A lone cysteine, flanked on its helix by a leucine, an arginine and a glutamine, marked the site where a nanobody was modelled against a YlbF family regulator from Lachnospiraceae. Every structure and every effect on binding described here was predicted by computation, and none was measured.

The target sequence: MVEGHMYRVAMDFIRGIKGSEEFREYKAGLERIQEEPDLYDKVNEFRKKNYMLQNAEDSEDYIERLEELDREFEDVRAIPMVDDFLAAELGFCRMMQEINQLVWEEIDFQ

The starting nanobody, numbered sequentially along its chain: QVQLQESGGGLVQPGGSLRLSCAASGFTISRFIMSWVRQAPGEGREWVSSINNFGGFNYYADSVKGRFTIARDNVKNTLYLLMDSLKSDDTAVYYCAREKSKNNYDSWGQGTQVTVSS

The site was helical. Binder I33 in CDR1 lay against the cysteine, target C93, while CDR2 reached from there toward target N50, and CDR3 met target R94, Q97 and E98. The binder's framework extended the interface along target Y62 to D70. Each trial tested one or more swaps against the reference, meaning the best design so far.

The first trial made the swap N58D in CDR2, where the asparagine had a backbone hydrogen bond to target R77. Predicted affinity was essentially unchanged, and the starting design remained the reference. Aspartate kept that bond and added a salt bridge to the same arginine. The new attraction may only have repaid the cost of removing water from the charges.

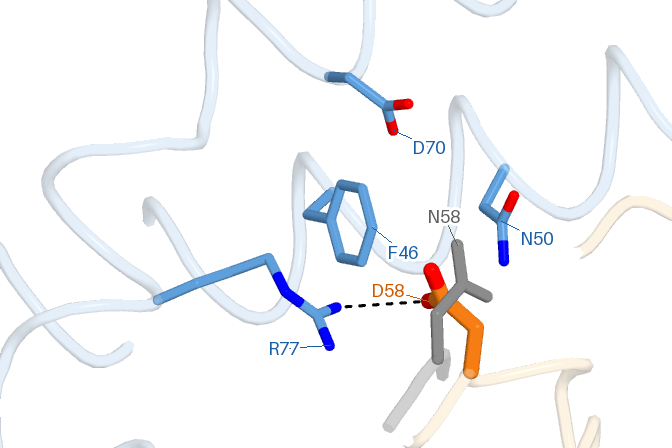
N58D near target F46, N50, D70 and R77, with the old side chain in gray, the new one in orange and target residues in blue. In every panel, a dashed line is a polar contact in that particular model; the description keeps to bonds found in a majority of the models.

In the second trial, Y59F removed the hydroxyl from a CDR2 tyrosine that rested on target L86 and L90 and hydrogen-bonded to target E89. The predicted effect was neutral, and the swap was dropped. Phenylalanine lost the bond but still covered both leucines, suggesting that the ring did most of the work in this design.

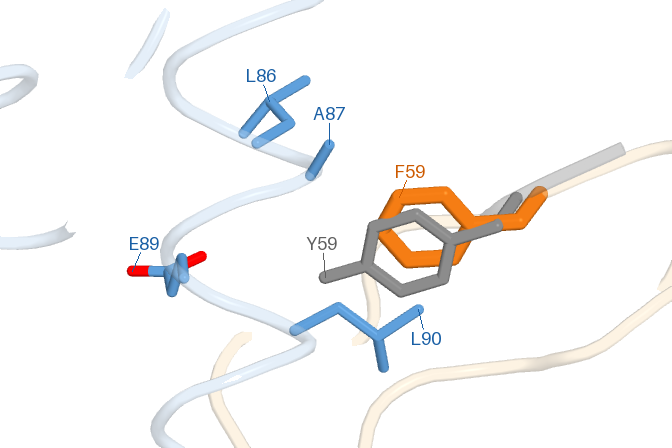
Y59F beside target L86, A87, E89 and L90.

The third trial, E99R, changed a CDR3 glutamate that had a salt bridge to target R94 and a backbone hydrogen bond to target Q97. It was expected to reduce affinity greatly and was rejected. The variant could not be placed reliably on the target. The charge reversal probably replaced attraction with repulsion between arginines.

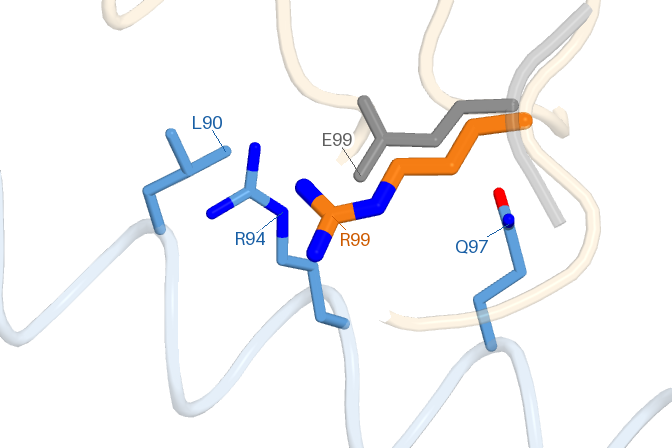
E99R laid onto the earlier design's pose, with target L90, R94 and Q97.

F32Y+N58E, the fourth trial, altered a CDR1 ring that grazed target Q97 and Q101, along with the asparagine bonded to target R77. Expected affinity stayed about level, and the reference stood. The tyrosine remained peripheral, while glutamate gained a hydrogen bond to target N50 and a salt bridge to R77. As with aspartate, pairing with this arginine brought no evident benefit.

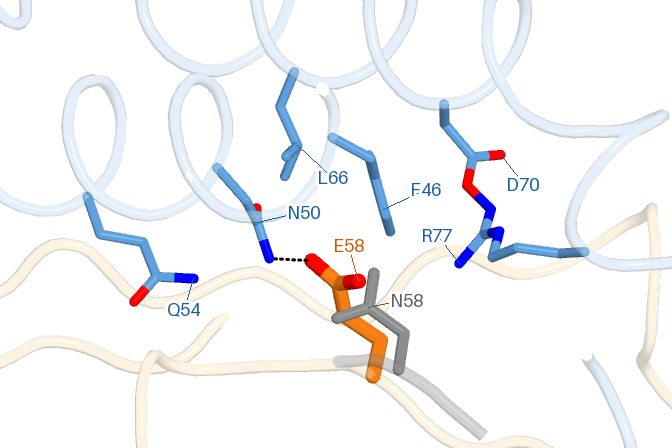
N58E among target F46, N50, Q54, L66, D70 and R77.

The fifth trial introduced S101N, where a CDR3 serine leaned on target E98. No appreciable change in affinity was predicted, so serine stayed. Asparagine added a hydrogen bond to E98, perhaps worth little more than the bonds both groups could make with water. Elsewhere, binder D62 came near the like-charged target D83.

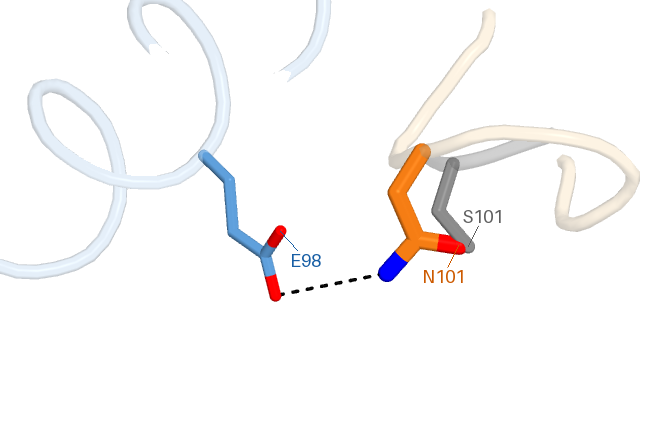
S101N next to target E98.

In the sixth trial, G55R gave a side chain to a CDR2 glycine that only skirted target R47 and N50. The predicted effect was positive, and this variant became the reference. Arginine lay against target Y51, a plausible source of the gain because its long chain and flat, charged tip suit an aromatic ring. Other contacts shifted too, with binder Y60 acquiring a hydrogen bond to target D70.

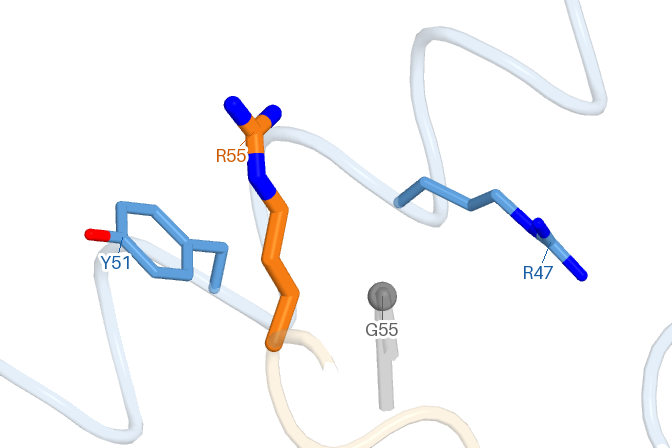
G55R with target R47 and Y51.

The seventh trial was I33Y+K100T. The CDR1 isoleucine sat among target L90, C93, R94 and Q97, and both it and the CDR3 lysine had backbone hydrogen bonds to Q97. With a strongly negative predicted effect, the pair was discarded. No dependable model of the complex emerged. Tyrosine may have been too bulky for that close setting, although neither swap was tested alone.

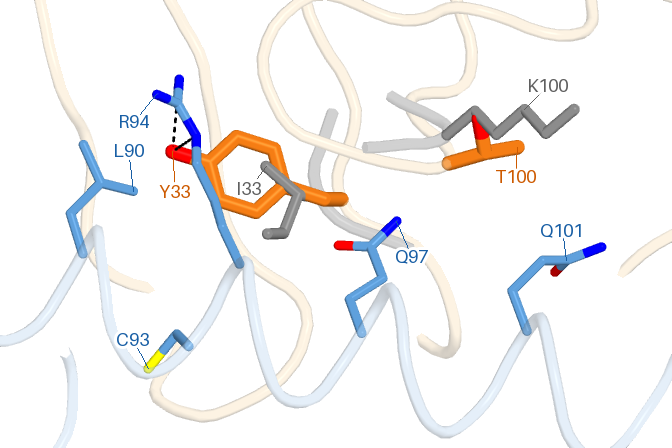
I33Y+K100T near target L90, C93, R94, Q97 and Q101.

K102L, the eighth trial, replaced a CDR3 lysine lying against target R94. The swap was expected to reduce affinity, and lysine was retained. Leucine still touched the arginine, but binder R55 lost its contact with target Y51. Removing a positive charge beside another might have seemed helpful, and the local contacts did not explain the loss. A shift in how the whole nanobody sat was one possibility.

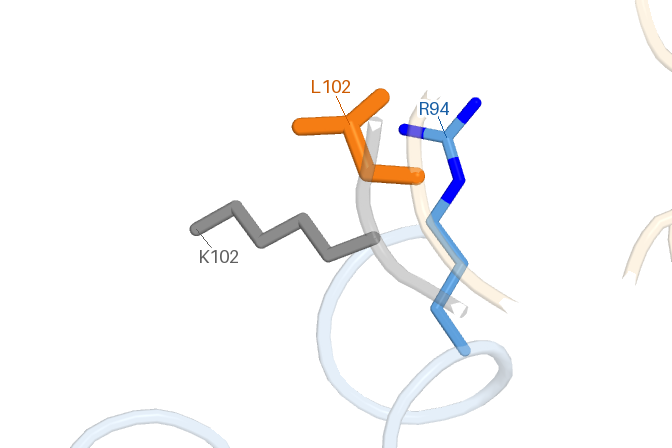
K102L beside target R94.

The ninth trial applied G56D+Y59R to CDR2. The glycine had backbone hydrogen bonds to target N50 and Q54, and the tyrosine covered target L86, E89 and L90. A large reduction in affinity was expected, and the reference held. The pose was too uncertain to read. Aspartate may have crowded a closely approaching backbone, or arginine may have been a poor substitute for a ring over leucines.

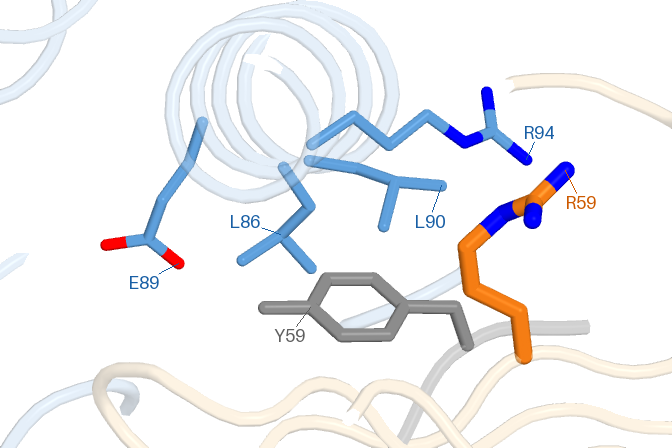
Y59R with target L86, E89, L90 and R94.

In the tenth trial, N58Q lengthened the CDR2 asparagine, which in the current reference hydrogen-bonded to target D70. This swap was expected to enhance affinity and joined G55R in the reference. Glutamine bonded to target N50 instead. Glutamate had also reached N50 without a gain, so reach without charge may have been the advantage, though that earlier trial involved another swap and a different reference.

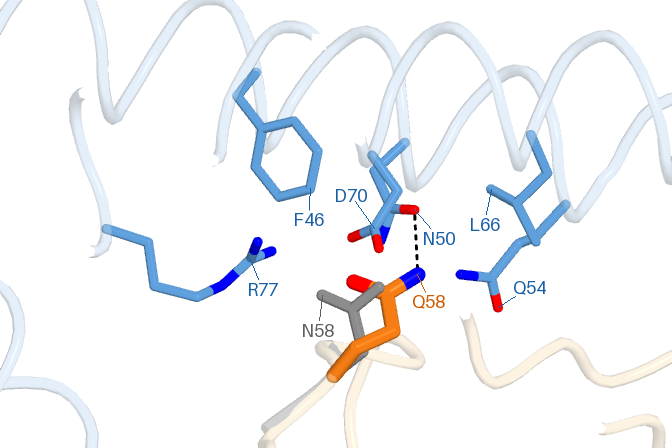
N58Q among target F46, N50, Q54, L66, D70 and R77.

The eleventh trial made K102L on the updated reference, where the lysine still rested on target R94. The predicted effect was strongly negative, and the swap was set aside. Leucine preserved the local contact, but binder R55 again left target Y51, and binder Y60 lost its bond to target D70. These distant changes suggested that the lysine helped to position the interface as a whole.

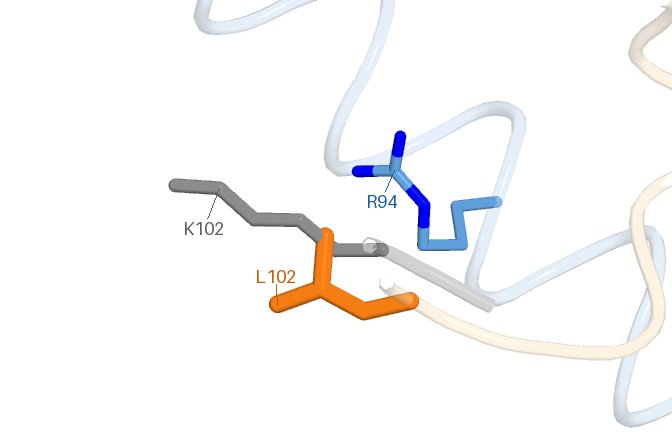
K102L and its target neighbor R94.

The twelfth trial, F57Y+K102L, changed that same lysine beside target R94 and a CDR2 phenylalanine lying on target R47. Together they were expected to reduce affinity sharply, and neither was kept. Tyrosine settled against target F46 and L86, while the same links to target Y51 and D70 disappeared. The resemblance to K102L alone left the tyrosine's own effect unresolved.

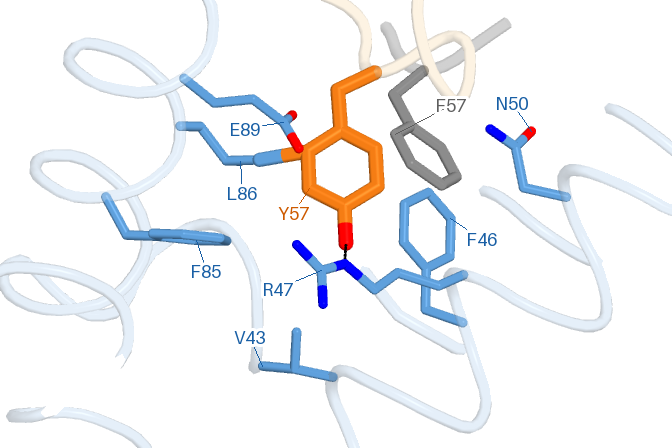
F57Y surrounded by target V43, F46, R47, N50, F85, L86 and E89.

The thirteenth trial brought K100R+S101G to CDR3, where the lysine had a backbone hydrogen bond to target Q97 and the serine touched target E98. The pair had a positive predicted effect and entered the reference. Arginine kept the backbone bond, lay along target Q101 and formed a salt bridge with target E105, whereas glycine made little contact. Binder N53 also regained a bond to Q97. The gain could have come from arginine's reach, glycine's backbone freedom or both.

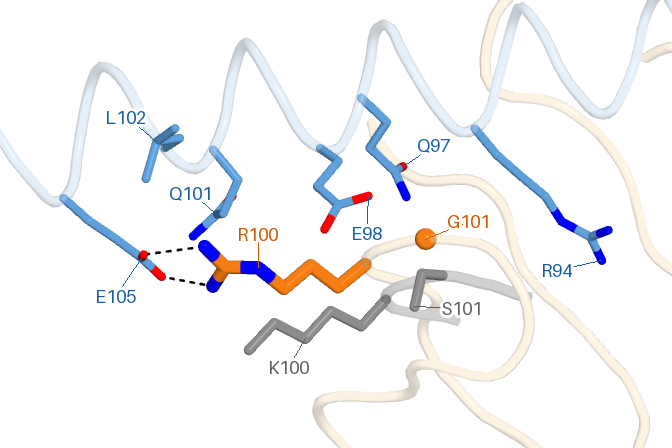
K100R+S101G with target R94, Q97, E98, Q101, L102 and E105.

I33Q+G56N, the fourteenth trial, replaced the isoleucine on target C93, R94 and Q97 and the glycine bonded to target N50 and Q54. The predicted effect was large and negative, leaving the reference intact. Glutamine retained the backbone bond to Q97 but none of the isoleucine's packing. Asparagine kept the bond to N50 and touched Q54 without bonding to it. Lost hydrophobic contact and a disturbed CDR2 backbone were both plausible causes.

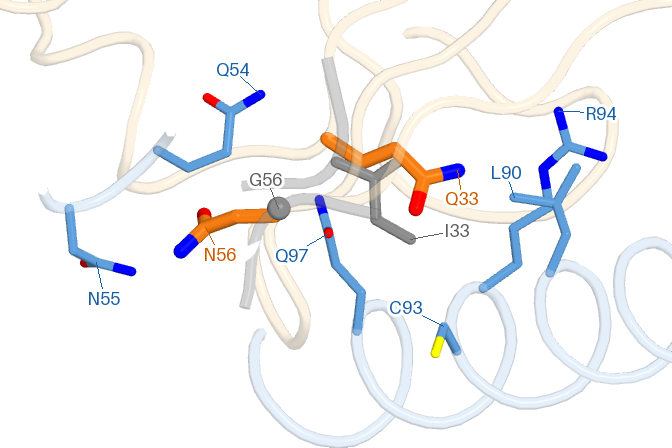
I33Q+G56N near target Q54, N55, L90, C93, R94 and Q97.

The fifteenth trial, R31N+R55G, exchanged a CDR1 arginine that brushed target Q97 and the CDR2 arginine on target Y51. It was expected to reduce affinity greatly and was not carried forward. Asparagine stayed at the margin, glycine could not reach Y51, and binder Y60 parted from target D70 and R77. Given the earlier gain from G55R alone, its reversal was the likelier cause.

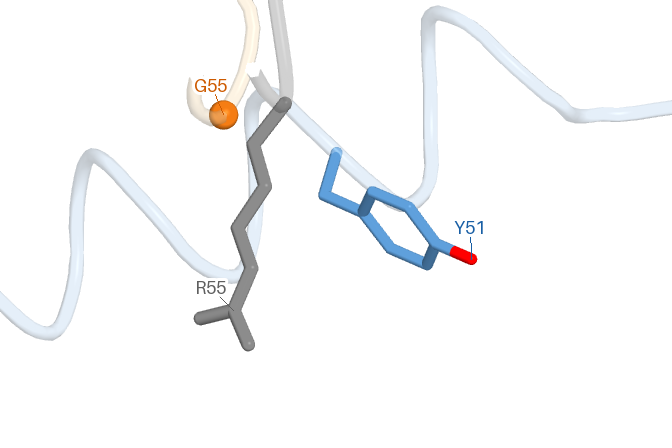
R55G beside target Y51.

In the sixteenth trial, Y59F+G101N altered the tyrosine bonded to target E89 and the CDR3 glycine that lay loosely by target R94, Q97 and E98. A strongly negative effect was predicted, and both swaps were dropped. Phenylalanine kept target L86 and L90 but lost E89, asparagine touched E98, and the binder's R55 contact with target Y51 and Y60 bond to target D70 were gone. Each new residue had been tolerated alone in the starting design. Their combination may have been at fault, or the remodelled interface may have come to depend on the hydroxyl or the glycine.

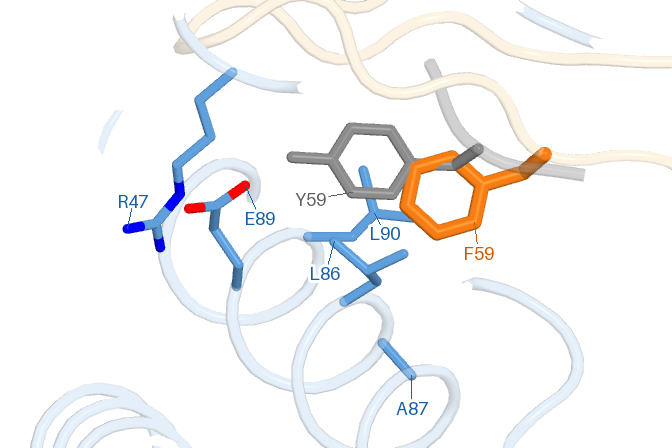
Y59F with target R47, L86, A87, E89 and L90.

The best design overall came from the thirteenth trial and carried G55R+N58Q+K100R+S101G. Together these swaps were expected to enhance affinity greatly over the start, and the interface was modelled with confidence.

The final sequence: QVQLQESGGGLVQPGGSLRLSCAASGFTISRFIMSWVRQAPGEGREWVSSINNFRGFQYYADSVKGRFTIARDNVKNTLYLLMDSLKSDDTAVYYCARERGKNNYDSWGQGTQVTVSS

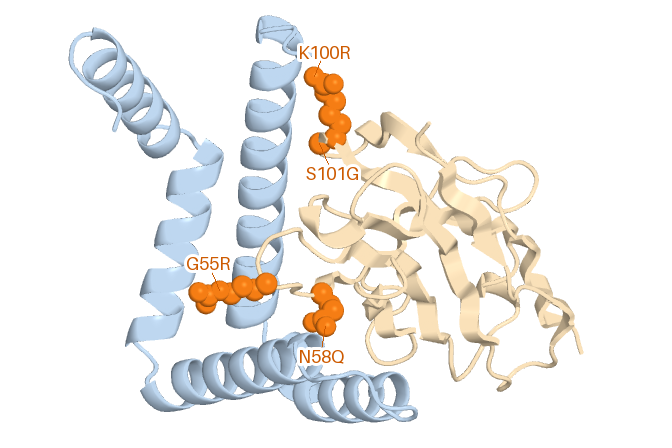
The whole final complex, with the target in pale blue, the binder in pale orange and the side chains that differ from the start as orange spheres.

The predictions favored a binder that held the helix around target C93 with a compact hydrophobic side chain at binder position 33, an acid at 99 facing target R94, and an aromatic ring at 59 over target L86 and L90, most safely tyrosine. In CDR2 they favored arginine at 55 against target Y51, glycine at 56 for backbone bonding, and neutral glutamine at 58 reaching target N50. In CDR3 they favored arginine at 100 toward target E105, together with glycine at 101, and lysine at 102. Framework residues Y60 and T69 supported the interface around target D70.

The clearest things to avoid were a charge reversal at binder position 99 and leucine at 102. Bulky or polar replacements at 33, side chains at 56 and arginine at 59 were also disfavored, though only in paired swaps. An extra salt bridge or hydrogen bond did not by itself ensure higher predicted affinity, and losses often coincided with the binder letting go of target Y51 and D70, even when the swap lay in another loop.